# Mutating a minibinder against fructose-6-phosphate aldolase 1

The target was fructose-6-phosphate aldolase 1 from Lachnospiraceae, possibly just one domain of the protein. The binding site was a patch of helices and loops that mixed polar, charged and hydrophobic side chains.

Target sequence: MEIFLDTADAEEIRRCKEIYPLAGITTNPSILAKEKRRFSEQMELVKDAASGLPLHVQVTGETAQALLAEAEAIAEAFGKNTYIKIPVNREGIKAIKELKRKGFVITATAIYTREQAFLAGMAGADYAAVYYNRMQNLSIDSRQVTADIVSLYRMHGMETRVLAASFKNCGQVLEAVLAGAQSVTLPAAVLDSMVDNALIDKAVSDFKEDWTKINGEKRIDEVLTQY

Starting minibinder, 84 residues: MSKMEQIVDGLNTYDDEAVESARQSLREMIEDAANGDVGDTLQSESDLRDGAGILNILLGNNADDQETAQRAYDYVKERLRARQ

Backbone model:
Amino acid sequence: MEIFLDTADAEEIRRCKEIYPLAGITTNPSILAKEKRRFSEQMELVKDAASGLPLHVQVTGETAQALLAEAEAIAEAFGKNTYIKIPVNREGIKAIKELKRKGFVITATAIYTREQAFLAGMAGADYAAVYYNRMQNLSIDSRQVTADIVSLYRMHGMETRVLAASFKNCGQVLEAVLAGAQSVTLPAAVLDSMVDNALIDKAVSDFKEDWTKINGEKRIDEVLTQY
Amino acid sequence: MSKMEQIVDGLNTYDDEAVESARQSLREMIEDAANGDVGDTLQSESDLRDGAGILNILLGNNADDQETAQRAYDYVKERLRARQ
């Protein structure tokens, strides 16, 4: 089970890496565009902030040849262990097959359907990134579709792992995990919402108040070492 | 911005009101197309291609009301062929 942070914001990466048990960082062109820097400049900041965590970087070419050229450039700049994110369409499937033969690690992405996931698995992708909320916006049962893809891969001995993506809230994240997704990628705000709650803060504050009434401002270790 | 473009944009947000509005318009488009009517949503070739794409996703995922979605898809594909 792996948790990825979906961001191109270097400050978010550093903060979330300190707090949460992240397995890596995923990006895409839209997330990168929000940072308003050119690709190479922003990705250098991302790589530095990630400090050794694996990166997933999406290619933008319209032909298999262009996708291959971009993947080679990414590997040169960031290492061949950088996951190449490739949209599952006709040219993308050609590129996945060829890059896997060359030993690249691949995240198949832009997956709205079970048949896209099937083809991505047959092409040898390491991850299949399903668009959970986007499917749900179409009134598709995203939980069931995710479960079907997980079952498809397991039943037929495919090594491809489902990386559920496109989350609006932490409820969707847990639905995908309970459906059997081996990994999830989510924005920092969604990740924070799993633990940020005023009722939790109130309970903690009340415990501290009760402790202070008896022991003052001393910590347990201070009380114990004084004794 | 065309009605189909508004549907696509609304379906790609996290805004609950925009999503629900887009869903309602999508249901109307599907019902109209299943009855052989392009309505005001499937006016251009670009609208027809986007509509076909959404319908294909619904059919691929065994979305509810498969029969209506299939009729709508077949109609939209026929309209696309007629423009070539």

Every structure and effect on binding described here was computed, and none was measured. Each variant was built on and compared with the working design, meaning the best one up to that point. All mutations were in the binder.

## Asn12Arg

With Asn12Arg, the modelled interaction got stronger, and this became the working design. Asn12, in the first helix, had only grazed the target's Tyr112 and Arg134. The arginine put its positive charge near Arg134, which would normally be repulsive, so the contacts did not explain the gain.

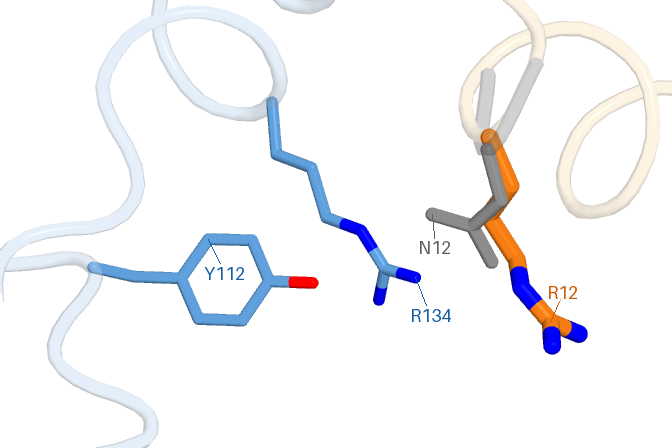
Asn12Arg beside target Tyr112 and Arg134, with the old side chain in gray, the new one in orange and target residues in blue. Each close-up shows one of several predicted models, with close polar atoms joined by dashes; the text goes by what most predictions agree on, which may be fewer bonds.

## Tyr14Ala, Leu58Met and Gly60Ser

The calculation disfavored Tyr14Ala, Leu58Met and Gly60Ser together, and they were dropped. Tyr14, in the loop after the first helix, had rested against target Asn133, Phe167 and Lys168, while alanine reached only Lys168. In the third helix, Met58 gave up leucine's packing on target Ile140 and merely brushed Leu138.

Ser60 kept the backbone hydrogen bond to target Arg114 and added contact with Thr113, and binder Thr13 gained a backbone hydrogen bond to Asn133. The lost packing probably outweighed these additions, though no single mutation could be blamed.

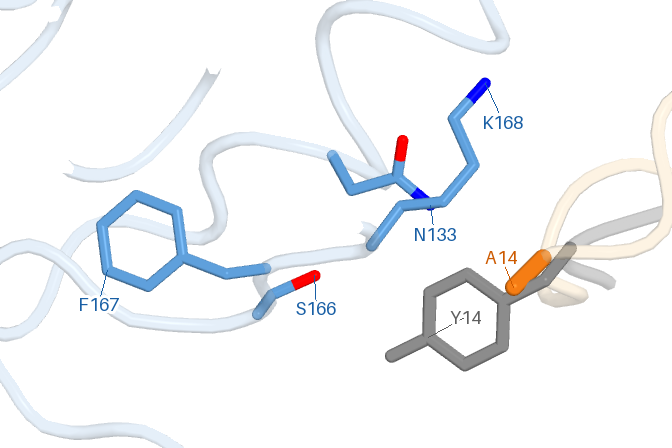
Tyr14Ala with target Asn133, Ser166, Phe167 and Lys168.

## Tyr14Ser

Tyr14Ser alone weakened the modelled interaction and was not kept. Like alanine, serine touched Lys168 but lost Asn133 and Phe167 on the target. This suggested that the broad aromatic ring covered a surface that small side chains could not span.

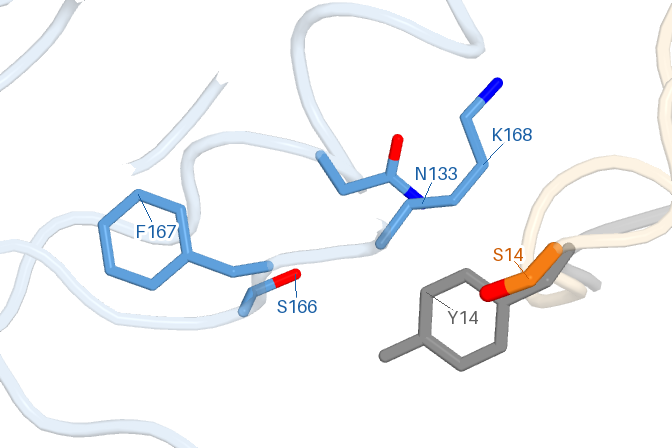
Tyr14Ser with target Asn133, Ser166, Phe167 and Lys168.

## Leu11Phe, Thr13Val and Asp16Asn

Combining Leu11Phe, Thr13Val and Asp16Asn made the modelled interaction far weaker, and the set was discarded. Leu11, in the first helix, had packed against target Asn137 and Leu138. Both it and the loop residue Thr13 had made backbone hydrogen bonds to Asn137, and Asp16, in the second helix, had formed a salt bridge with Lys168.

The variant could not be placed reliably on the target, so its contacts were unknown. Extra bulk at 11, the lost hydroxyl at 13 or the lost charge at 16 could each have contributed.

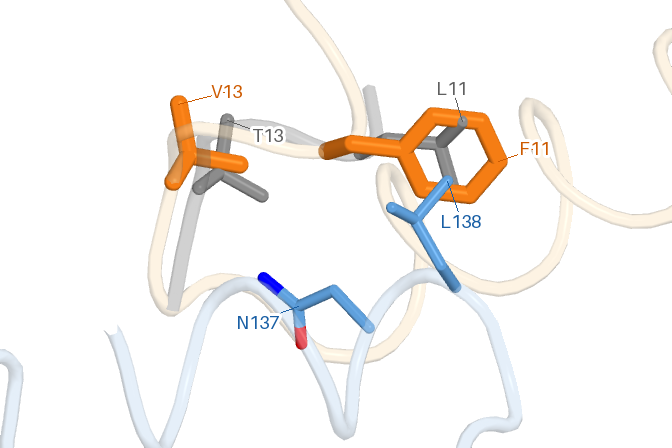
Leu11Phe and Thr13Val with target Asn137 and Leu138.

## Asn56Gln and Leu58Trp

The third-helix pair Asn56Gln and Leu58Trp was disfavored by the calculation and left behind. Position 56 only skimmed target Glu115 with either amide. Trp58 still packed on Ile140 and added a hydrogen bond to the backbone of Leu138. The contacts offered no clear cause, although the large indole may have fitted awkwardly.

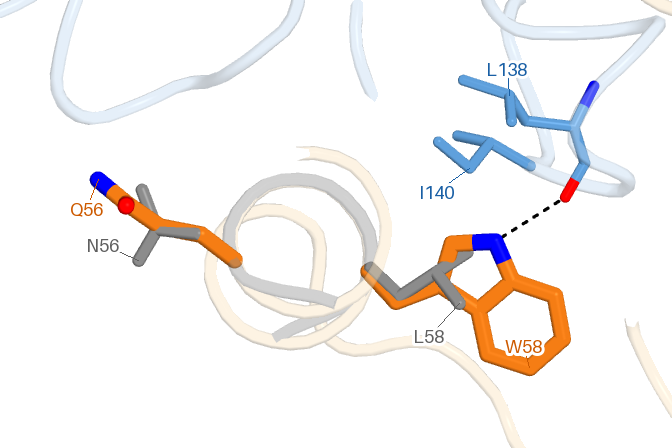
Leu58Trp and Asn56Gln with target Leu138 and Ile140.

## Leu11Ser

The modelled interaction became far weaker with Leu11Ser, so leucine stayed. No trustworthy binding pose emerged. A small polar serine could hardly replace leucine's packing on target Asn137 and Leu138, and that packing may also have positioned the backbone for its hydrogen bond to Asn137.

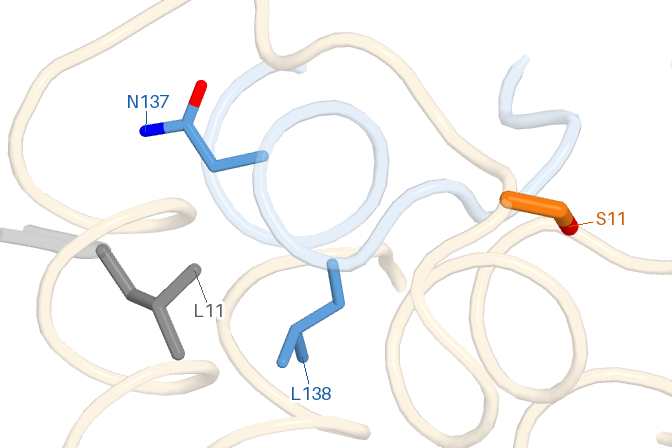
Leu11Ser laid onto the earlier design's pose, with target Asn137 and Leu138.

## Val19Thr, Leu26Glu and Asn56Ala

Val19Thr, Leu26Glu and Asn56Ala were strongly disfavored by the calculation and were not carried forward. In the second helix, Val19 had packed on target Asn137 and Leu26 had lightly touched Leu138, while Asn56 had sat at the edge of Glu115. The variant's position on the target was too uncertain to read contacts from. Putting a charge in place of hydrophobic Leu26 might have disturbed the binder's own fold, but that mutation was not tested alone.

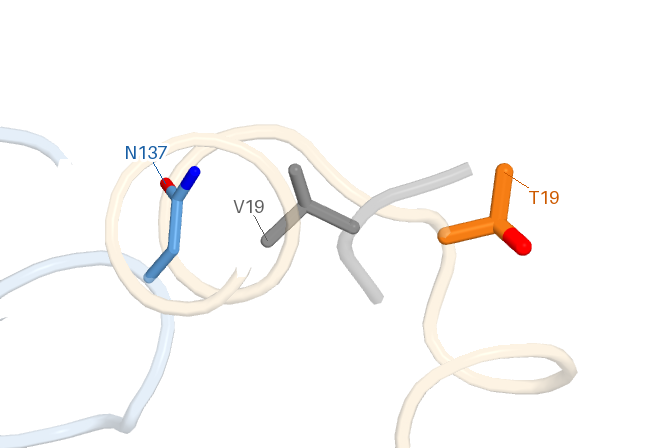
Val19Thr laid onto the earlier design's pose, with target Asn137.

## Gly60Leu

Gly60Leu strengthened the modelled interaction and joined the working design. Glycine had offered only a backbone hydrogen bond to target Arg114. Leucine kept it and packed against Thr113 and Glu115, apparently filling unused space. Even polar residues like these have carbon surfaces for a leucine to lean on.

Nearby, binder Leu58 gained packing on Leu138, while Asn61 lost its contact with Thr113 and its hydrogen bond to the Arg114 backbone.

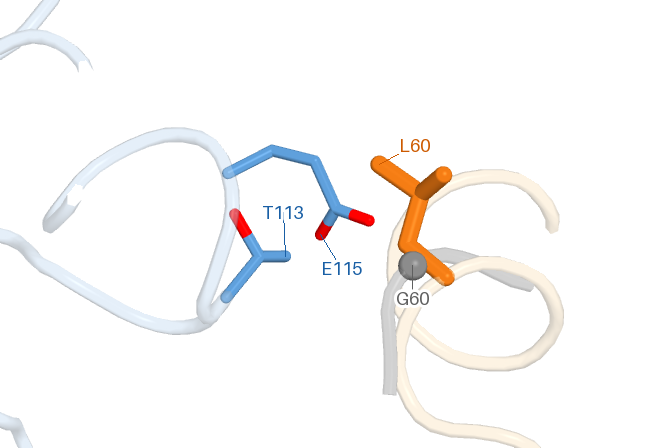
Gly60Leu with target Thr113 and Glu115.

## Asn62Glu

Asn62Glu left the modelled interaction about the same and was not adopted. This loop position went from a glancing contact with target Arg114 to a salt bridge. Binder Asn61 regained Thr113, but Leu58 lost Leu138. The shifts may have cancelled out, and exposed salt bridges often add little because water already solvates both charges well.

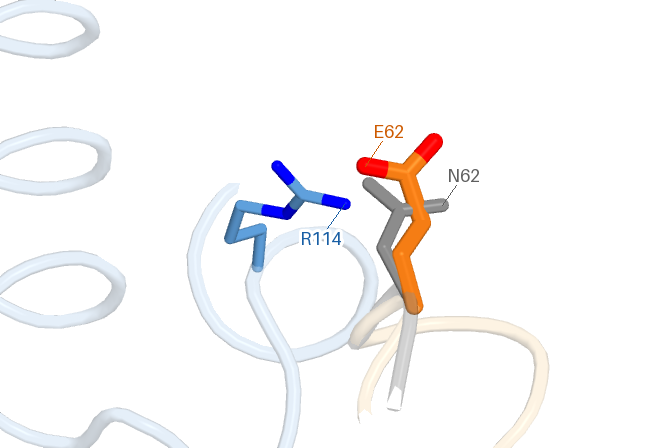
Asn62Glu with target Arg114.

## Arg12Ala

The calculation was essentially indifferent to Arg12Ala, so arginine remained. It had packed against target Arg134 despite their like charges, whereas alanine only brushed Arg134 and Asn137. Losing the packing and the repulsion together may have been an even trade.

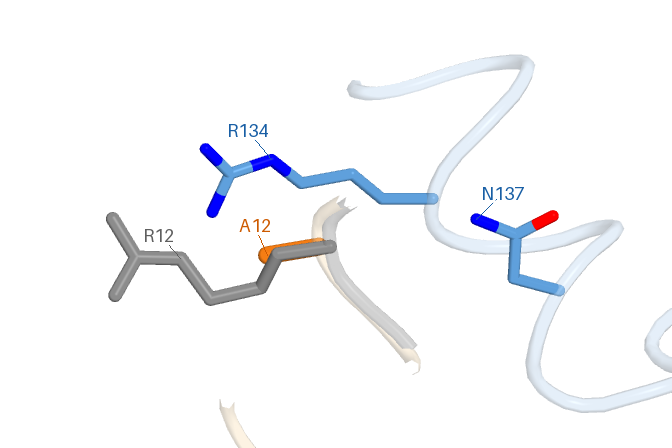
Arg12Ala with target Arg134 and Asn137.

## Met4Leu and Leu60Ala

With Met4Leu and Leu60Ala, the modelled interaction got much weaker, and neither was kept. Position 4, in the first helix, had no lasting target contact before or after. Ala60 retained Thr113 and the backbone hydrogen bond to Arg114 but no longer reached Glu115. Binder Leu11 and Leu58 both lost target Leu138, although Asn61 regained Thr113. Shortening residue 60 was the likelier cause given the Gly60Leu result, but Met4Leu could not be excluded.

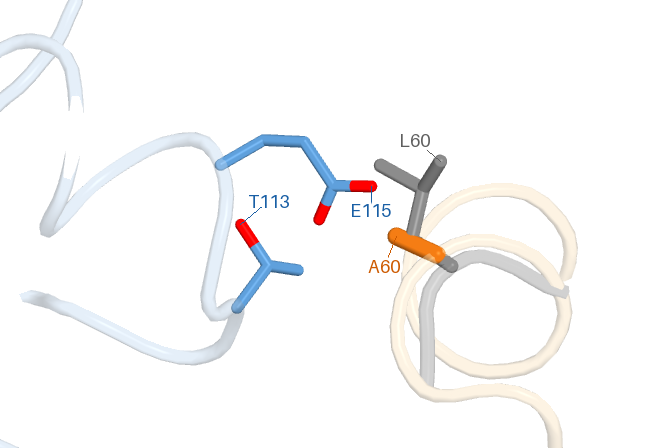
Leu60Ala with target Thr113 and Glu115.

## Asp32Ala

Asp32Ala made no real difference to the modelled interaction and was set aside. Neither side chain at this second-helix position touched the target consistently.

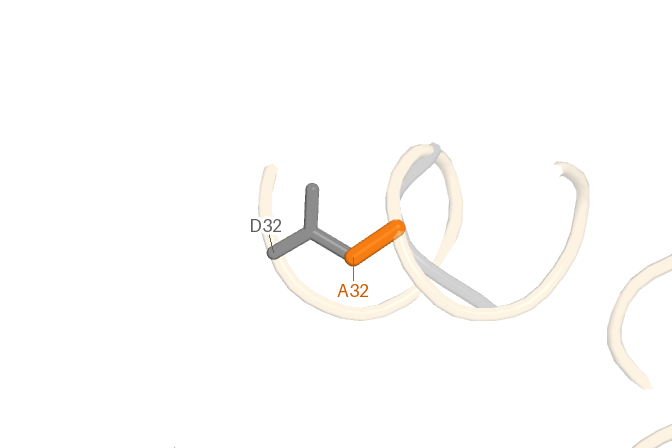
Asp32Ala, with no target residue close enough to draw.

## Val19Ala and Asn62Glu

The calculation favored Val19Ala with Asn62Glu, and both entered the working design. Ala19 only grazed target Asn137, where valine had packed, and Glu62 again paired with Arg114. Binder Thr13 gained a backbone hydrogen bond to Asn133 and Asn61 regained Thr113, while Arg23 lost its hydrogen bond to the Gln136 backbone.

Since Asn62Glu alone had been neutral on the same background, the gain pointed to Val19Ala, by itself or in concert with Glu62. The smaller residue may have let the neighboring loop settle against the target.

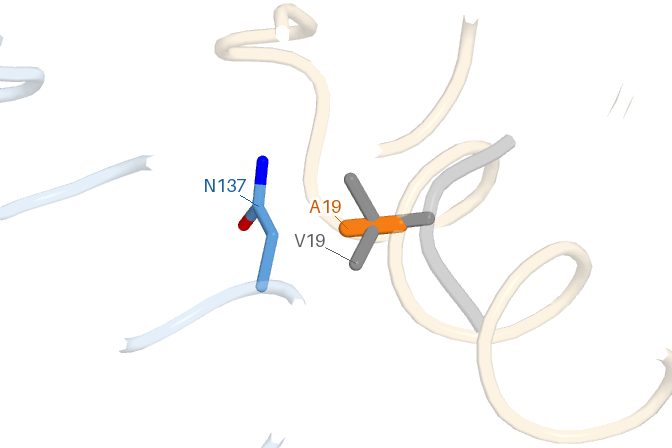
Val19Ala with target Asn137.

## Glu67Ala

After Glu67Ala, the modelled interaction was practically unchanged, and glutamate was retained. This fourth-helix position made no persistent contact with the target in either form.

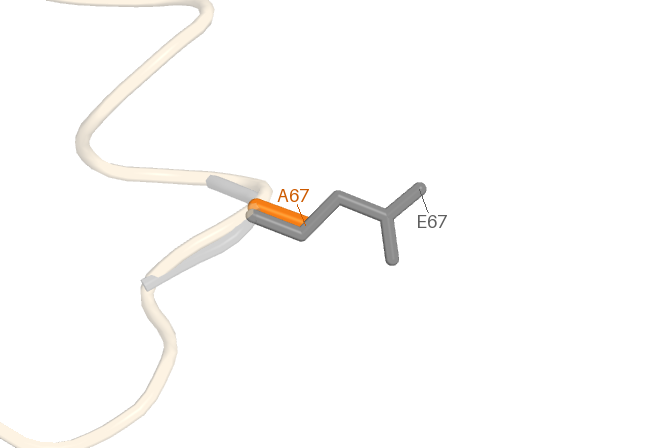
Glu67Ala, with no target residue close enough to draw.

## Arg12Asn, Asp64Tyr and Tyr75Phe

Arg12Asn, Asp64Tyr and Tyr75Phe gave a stronger modelled interaction, and all three were carried forward. The restored Asn12 packed on target Arg134 without the like charge. Positions 64, in a loop, and 75, in the fourth helix, had no stable target contacts before or after. Binder Ala63 picked up Ile140 as Leu58 lost it, and Asn61 lost Thr113 and Val145.

Relief of repulsion was tempting as an explanation, but arginine had earlier beaten asparagine, and alanine had changed little. The source of the gain remained unresolved.

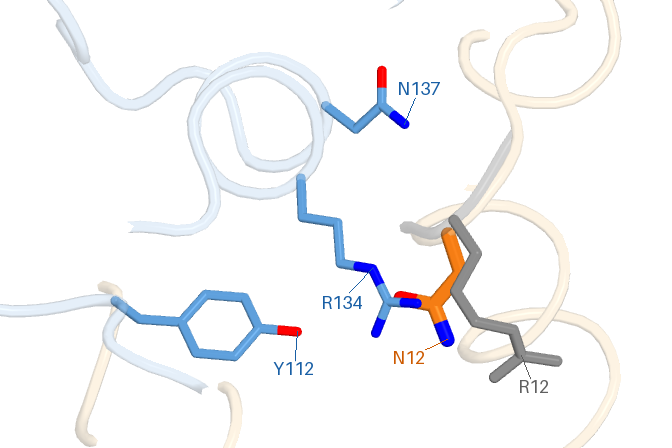
Arg12Asn with target Tyr112, Arg134 and Asn137.

## Gly10Arg and Asn12Ser

Gly10Arg with Asn12Ser was neither favored nor disfavored by the calculation, so the working design stood. Both first-helix positions kept their roles, with residue 10 skimming target Asn137 and residue 12 packing on Arg134. Binder Arg23 traded its backbone hydrogen-bond partner from Asn137 to Gln136 and gained packing on Ser139, while Leu11 lost its packing on Asn137. These exchanges seemed to balance.

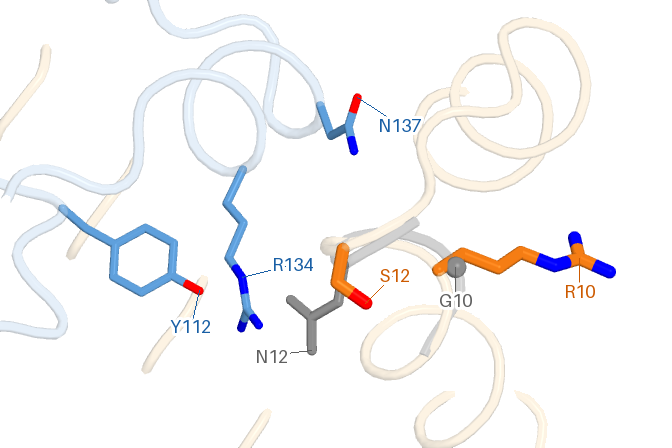
Asn12Ser and Gly10Arg with target Tyr112, Arg134 and Asn137.

## The final design

The best design overall carried Val19Ala, Gly60Leu, Asn62Glu, Asp64Tyr and Tyr75Phe, with position 12 back at asparagine. Its modelled interaction was far stronger than that of the starting design, and its interface was predicted with confidence.

Final sequence: MSKMEQIVDGLNTYDDEAAESARQSLREMIEDAANGDVGDTLQSESDLRDGAGILNILLLNEAYDQETAQRAYDFVKERLRARQ

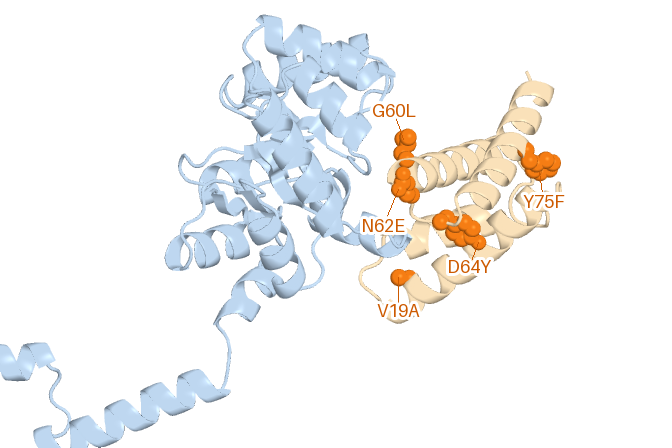
The final complex, with the target in pale blue, the binder in pale orange and side chains that differ from the start as orange spheres.

## What the predictions favored for this target

On one side of the site, the predictions favored binder Leu11 against target Asn137 and Leu138, and the aromatic Tyr14 across Asn133, Phe167 and Lys168. Around them, Leu11 and Thr13 made backbone hydrogen bonds to Asn137, Arg23 bonded to that residue's backbone, and the acidic Asp16 paired with Lys168. Thr13, Asp16 and Arg23 were never mutated alone, so their individual worth was unknown. A small alanine was favored at 19, at least alongside Glu62.

On the other side, the predictions favored a leucine-sized hydrophobic residue at binder position 60, covering target Thr113 and Glu115 while its backbone bonded to Arg114. Binder Ile57 lay on Tyr112 and Thr113, Leu58 on Leu138, and Asn61 and Ala63 on Ile140, with Asn61 also bonding to the Tyr112 backbone.

The clearest things to avoid were small side chains at 11 and 14, and probably at 60. Methionine or tryptophan at 58 and glutamate at 26 were suspect, though only tested in combinations. Position 12 tolerated varied side chains, and alanine at 32 or 67 made little difference. A new salt bridge or hydrogen bond did not by itself guarantee stronger predicted binding, so preserving close packing was the better guide.